The target was a bacterial YHS domain-containing protein. Its binding site comprised a largely hydrophobic helix near the N terminus and the surrounding loops, which carried both nonpolar and charged side chains.

Target sequence: MGPIVDADWALYHLSRVLWDPIDPRRLGSLEDSLQYRVNGEVYRFASAATLRRFMRTPELWAGVVRDPITTRRFVPSSRSPAAYWFGGPYFFESESTKAEFLTDPVRYQIIRRM

Starting binder sequence: SEELTKREKKDLLKSIKIFRDGLIEMIEQGNLKKVTESHLDLLKDSVDKFRESAKRVKNKKDKKKLEDAIDDAEDALKELIKEVKKAQ

This is the structural model for those sequences.
């Protein structure tokens, strides 16, 4: 459990991650099989179909994420460096932050309680 | 349009409570000076979506339970708005 210390984080979690990012008019399911992580943030889906569409190109749908090294928020793109860690991709602002993350992913990983 | 399934109603109720609890945590521990009007509009939009989803519930007891939970979440949002204004 982490306290809410940042208004952008609170807004993002309270308004974005509860709703299906592919079909934002549908509430994401709370079933474990209908969730996916991007940069440690948990996204939930109304269906397996929307989950699969999201997983194909998560950088297109995730919206704002946090680089785990710089802690800055950014919107990933197809050019963003990426690495897979513990249930999903992490996108980075640079190859440098990706390399640093990979030296100790457990230290830098973002953990969200849901 | 479509009536919510039993699982969808359970998920809706739990999600409303998570939302309310997050608002309360923001009131108690958040940096309210950085909350903008755009942030608050997105939170209001979520309350609207919860109410739209509850319209797809026909069982009267289930609907009342959901509406009561939405009312609690909206009350928490009103309190957050008040506290944000005080922090400005």
């Amino acid at each position: 459990m982490g306290p809410i210390v940042d208004a952008d984080w609170a807004l993002y979690h309270l308004s974005r991650v509860l709703w299906d990012p592919i079909d934002p008019r549908r509430l994401g399911s709370l079933e474990d099989s209908l969730q996916y992580r991007v940069n440690g943030e948990v996204y939930r889906f109304a269906s397996a179909a929307t989950l699969r569409r999201f997983m194909r190109t998560p950088e297109l749908w995730a919206g704002v994420v946090r680089d785990p090294i710089t802690t800055r928020r950014f919107v990933p793109s197809s050019r963003s460096p990426a690495a897979y860690w513990f249930g999903g991709p992490y996108f980075f602002e640079s190859e440098s932050t990706k390399a640093e993350f990979l030296t100790d992913p457990v230290r830098y990983q973002i953990i969200r309680r849901m | 349009s479509e009536e919510l399934t039993k699982r969808e109603k359970k998920d809706l109720l739990k999600s409303i409570k998570i939302f309310r609890d997050g608002l309360i945590e923001m009131i108690e521990q958040g940096n309210l000076k950085k909350v903008t009007e755009s942030h608050l509009d997105l939170l209001k939009d979520s309350v609207d979506k919860f109410r739209e989803s509850a319209k797809r519930v026909k069982n009267k007891k289930d609907k009342k339970k959901l509406e009561d939970a939405i009312d609690d979440a909206e009350d928490a949002l009103k309190e957050l708005i008040k506290e944000v204004k005080k922090a400005q």

The binder was an 88-residue helical miniprotein. In each trial, a mutant of the best design so far, the incumbent, was compared with its parent. All structures, and all gains, losses and neutral effects, were computational estimates rather than measurements.

## Trial 1: S46E

Binder S46, in helix 2, formed a hydrogen bond with target W19. Following S46E, the target was predicted to be bound less well than by the incumbent. The mutant could not be placed reliably on the target. Glutamate may have been too large for the space beside the tryptophan.

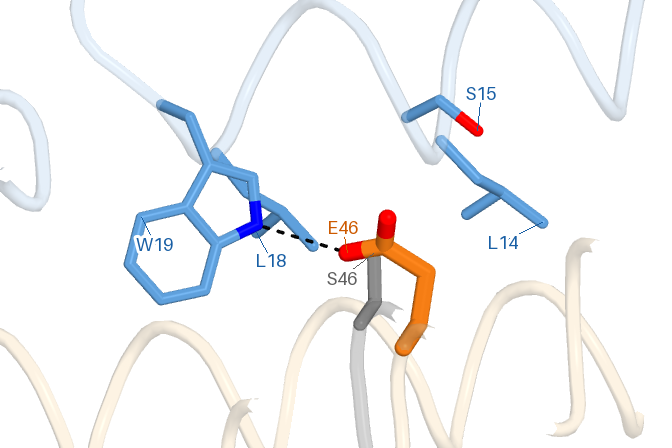
S46E is shown with target L14, S15, L18 and W19, with the old side chain gray, the new one orange and target residues blue. Each close-up shows one of several predicted models, with close polar atoms joined by dashes; the discussion ignores those that don't recur across predictions.

## Trial 2: L23F

L23F replaced a helix 1 leucine that lay against target L14. Predicted binding was diminished. No dependable model of the complex emerged, but a rigid aromatic ring may have fitted poorly where two leucines had met.

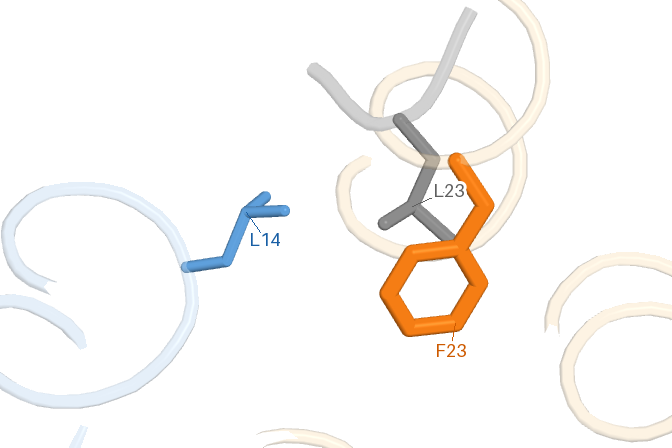
L23F is shown with target L14.

## Trial 3: S46T

S46T kept a hydroxyl at the position bonded to target W19 and added a methyl group. The variant was expected to bind less tightly than the incumbent, and its contacts were uncertain. Together with S46E, this suggested little room for anything larger than serine.

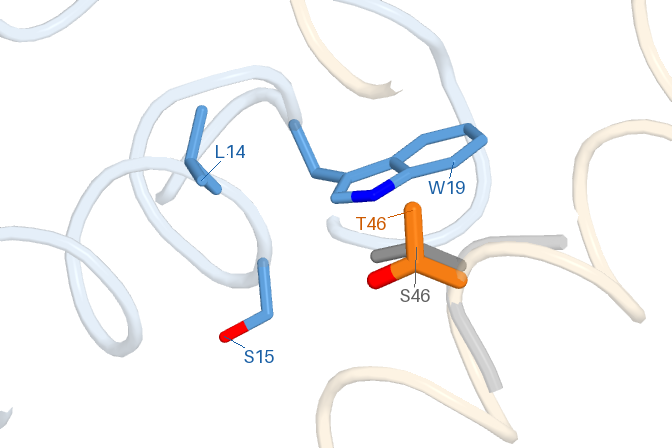
S46T is shown with target L14, S15 and W19.

## Trial 4: K49F

Binder K49, in helix 2, rested on target W19 and hydrogen-bonded to the backbone of target P24. Following K49F, modelled binding weakened, and the binder's position was unresolved. Phenylalanine could offer nonpolar surface but no side-chain hydrogen bond, a plausible reason for the loss.

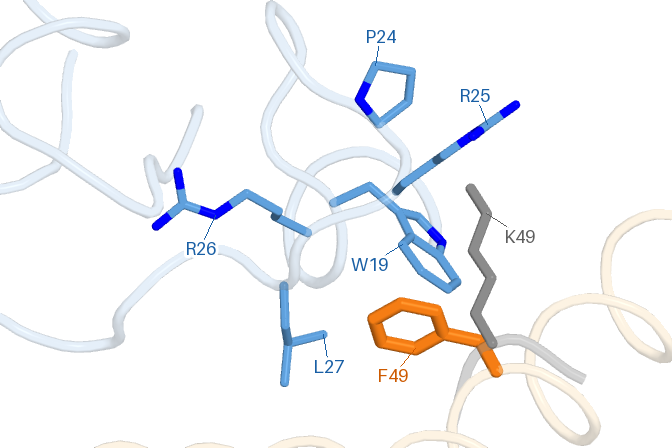
K49F is shown with target W19, P24, R25, R26 and L27.

## Trial 5: D11Y

D11Y replaced a helix 1 aspartate that touched target L30 and hydrogen-bonded to both its backbone and target S29. Computed binding was reduced, with no trustworthy arrangement of the two chains. The bulky tyrosine probably could not reproduce the close polar contacts of a short carboxylate.

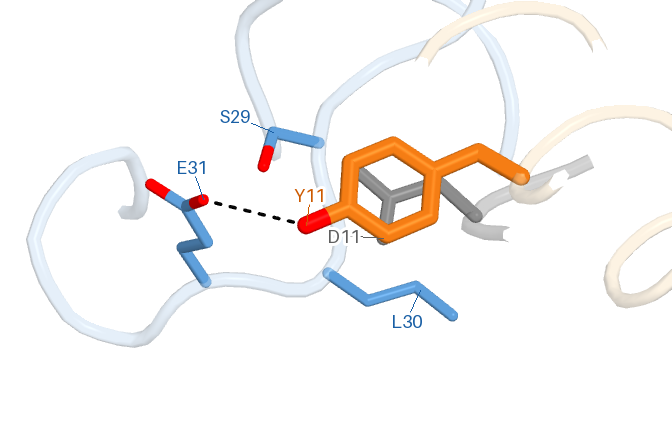
D11Y is shown with target S29, L30 and E31.

## Trial 6: D11F and F50Y

D11F removed the same aspartate from beside target S29 and L30, while F50Y added a hydroxyl to a helix 2 ring contacting target W19. The double mutant was predicted to bind less tightly than the incumbent, and its interface remained undefined. Losing the aspartate's hydrogen bonds may have contributed, but neither mutation was tested alone.

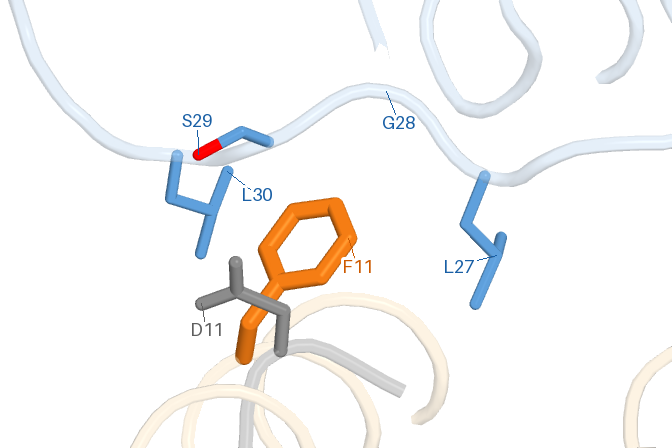
D11F is shown with target L27, G28, S29 and L30.

## Trial 7: S53Q

Binder S53, in helix 2, only grazed target W19. Following S53Q, the target was predicted to be bound better, and the mutant became the incumbent.

The glutamine packed against target W19 and hydrogen-bonded to the backbone of target R25, apparently spanning a gap that serine could not. Elsewhere, binder M26 and V35 gained contact with target L11, as did binder H39 with target D8. Binder M26 and L43 lost contact with target A10 and L14, respectively.

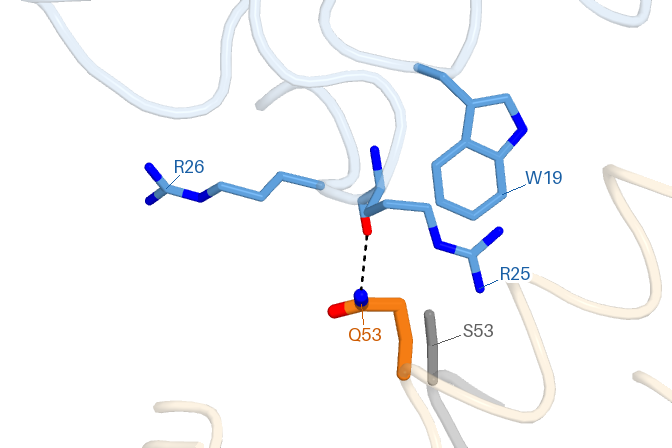
S53Q is shown with target W19, R25 and R26.

## Trial 8: K49D

K49D shortened the side chain contacting target W19 and P24 and reversed its charge. Predicted binding was greatly diminished, and no reliable complex was obtained. Aspartate presumably lacked both the length to cover the tryptophan and a donor for the backbone carbonyl.

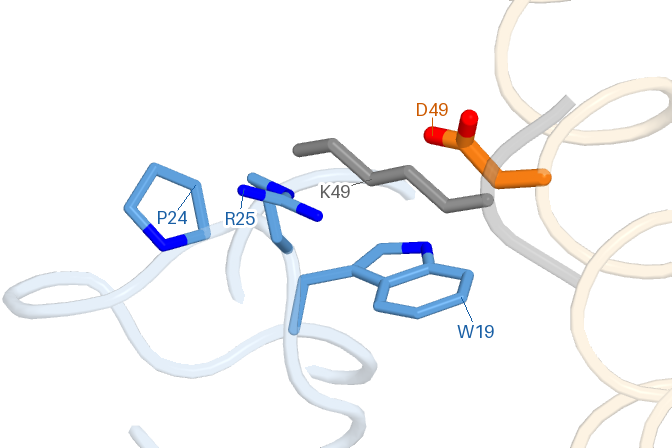
K49D is shown with target W19, P24 and R25.

## Trial 9: S15N

Binder S15, in helix 1, sat against target L27. The S15N variant was expected to bind far less tightly than the incumbent. Its contacts could not be assigned, but a larger polar amide may have been hard to accommodate against the leucine.

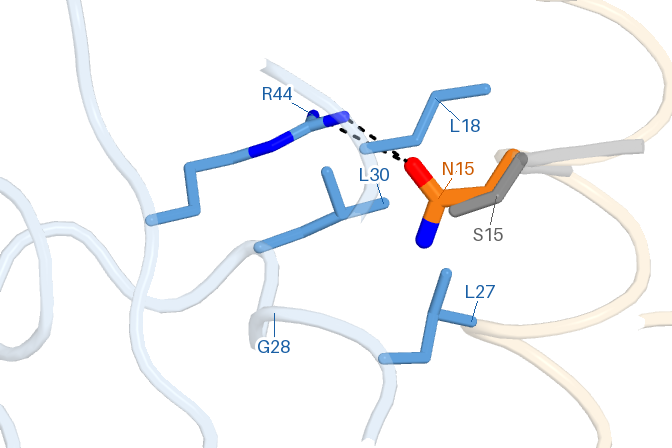
S15N is shown with target L18, L27, G28, L30 and R44.

## Trial 10: K49Y

K49Y put a phenol in place of the lysine that bridged target W19 and the P24 backbone. Following this mutation, modelled binding was much weaker, and the bound geometry was uncertain. All three replacements suggested that this position needed lysine's combination of a flexible hydrocarbon stem and a charged, hydrogen-donating tip.

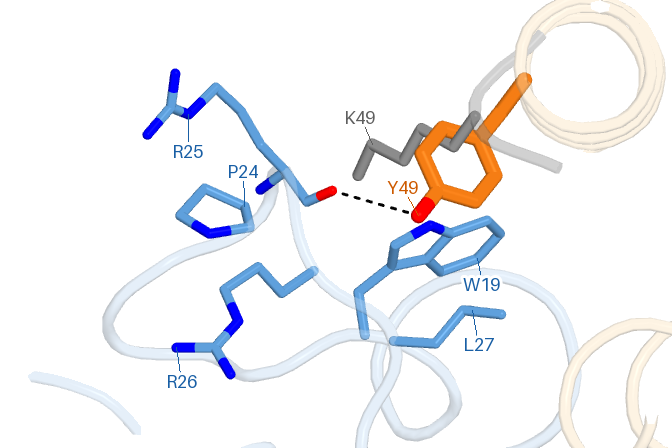
K49Y is shown with target W19, P24, R25, R26 and L27.

## Trial 11: T36S

T36S removed a methyl group from a residue that had no persistent target contact, in the loop before binder helix 2. Predicted binding was greatly enhanced, and the mutation joined S53Q in the incumbent.

The backbone of binder S36 hydrogen-bonded to target D8. Binder M26 regained target A10, and binder L43 met target L14 and S15. Because the new bond involved the main chain, removing the branch may have helped by letting the loop settle against the target helix.

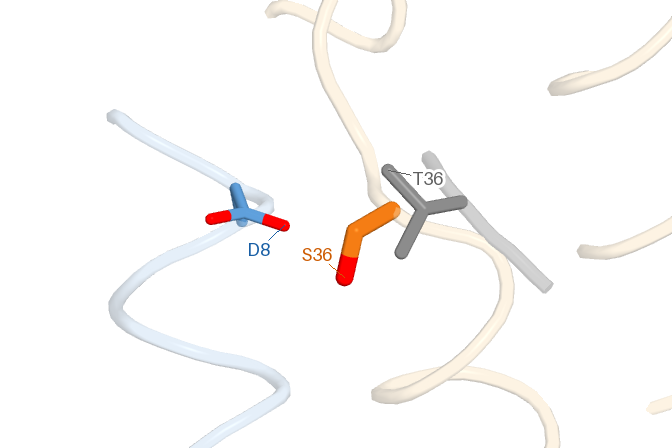
T36S is shown with target D8.

## Trial 12: K34L

Binder K34, in the same loop, made marginal contact with target D8. The K34L variant was computed to bind far less tightly than the incumbent.

The leucine merely brushed target A7. Binder S36 and H39 each lost a hydrogen bond to target D8, and binder V35 left target A7. This disturbance around the loop probably outweighed new packing of binder R7 and H39 against target E31 and L11, respectively.

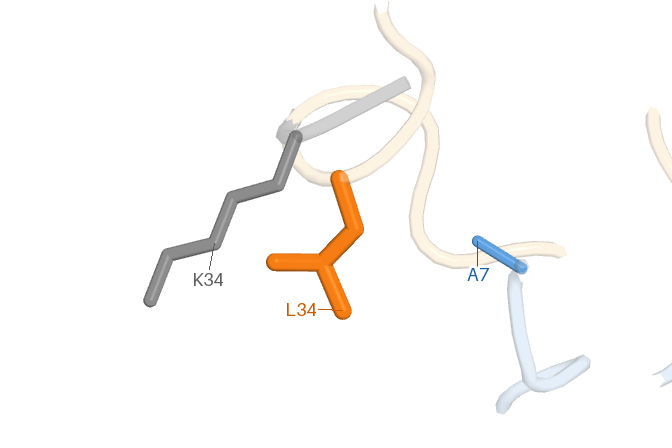
K34L is shown with target A7.

## Trial 13: R7K and M26V

In helix 1, binder R7 formed a hydrogen bond with target S29 and a salt bridge with target E31, while binder M26 touched target V5, A7, A10 and L11. Following R7K and M26V, the target was predicted to be bound better, and both mutations were carried forward.

Binder K7 kept the salt bridge and packed against target E31, while binder V26 contacted target I4 and L11. Binder E25 and Q29 gained packing with target I4, as did binder I18 with target L30. Backbone hydrogen bonds from binder Q29 and N31 to target V5 disappeared, along with the contact between binder V35 and target A7. Closer packing around target I4 may have compensated, although the gain could not be assigned to either mutation.

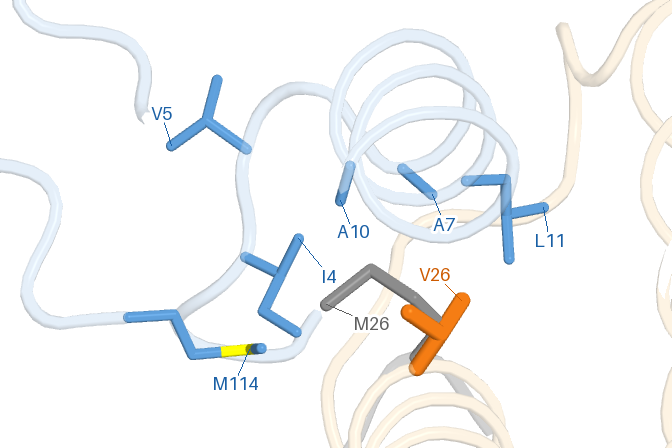
M26V is shown with target I4, V5, A7, A10, L11 and M114.

## Trial 14: L12M

L12M replaced a helix 1 leucine lying against target L27. Predicted binding was essentially unaffected, and the incumbent was retained. Methionine preserved the contact, suggesting that either nonpolar chain sufficed. Binder F50 also reached target L27, but binder S15 lost target L18, and binder D11 approached the like-charged target E31.

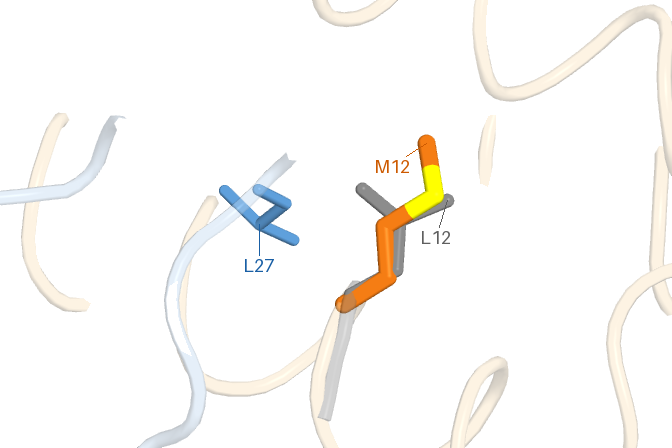
L12M is shown with target L27.

## Trial 15: L80F

Binder L80 reached from helix 3 to target L11. The L80F variant was expected to bind much less tightly than the incumbent. Phenylalanine kept that contact, yet binder S15 separated from target L18, and binder I18 from target L30 and M114. The larger ring may have shifted the binder enough to loosen helix 1 from the target.

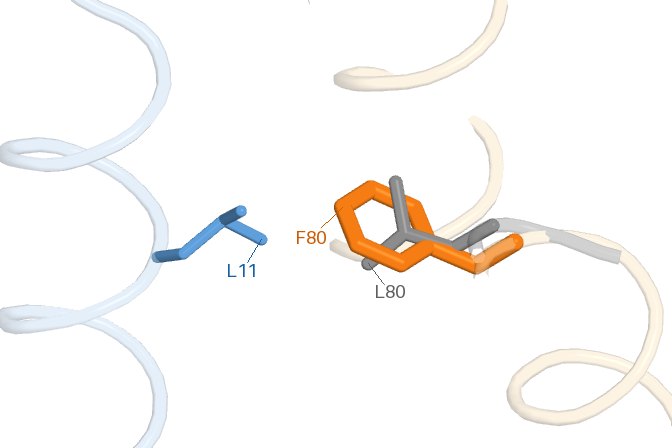
L80F is shown with target L11.

## Trial 16: K34T

K34T replaced the binder loop lysine that lightly touched target D8. Following it, the target was predicted to be bound about as well as by the incumbent, which was kept. Threonine's contact was similarly faint, while binder V35 regained target A7 and binder S46 lost its packing against target W19. Unlike K34L, this mutation spared the hydrogen bonds to target D8, which may explain why it was tolerated.

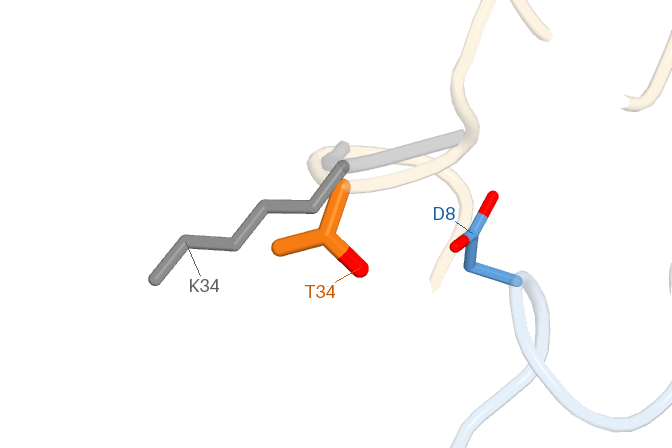
K34T is shown with target D8.

## Final design and target preferences

The best design was that of trial 13, carrying R7K, M26V, T36S and S53Q. It was predicted to bind far better than the starting design, and its interface was modelled with confidence.

Final binder sequence: SEELTKKEKKDLLKSIKIFRDGLIEVIEQGNLKKVSESHLDLLKDSVDKFREQAKRVKNKKDKKKLEDAIDDAEDALKELIKEVKKAQ

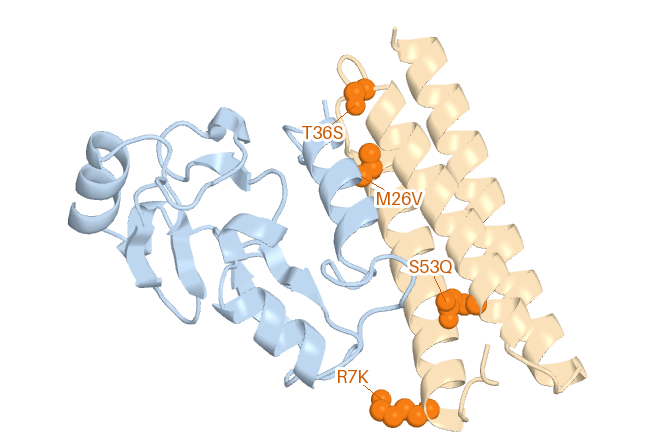
The final complex is shown with the target pale blue, the binder pale orange and side chains differing from the start as orange spheres.

The predictions favored a close-fitting hydrophobic face held by polar contacts. Binder F19, L23, V26, V35, L43 and L80 covered target I4, L11, L14 and L18. Around target W19, the preferred binder residues were a small serine at 46, lysine at 49 and glutamine at 53, alongside F50, with the lysine and glutamine reaching the target backbone. Near target D8, the models favored serine at binder position 36, hydrogen-bonding to it together with binder H39. Opposite target L27 to E31, they favored a binder with a positive charge at 7, aspartate at 11, leucine or methionine at 12 and serine at 15.

The binder substitutions that the predictions disfavored were the aromatic ones tried at 11, 23, 49 and 80, larger side chains at 15 and 46, aspartate at 49, and leucine at 34.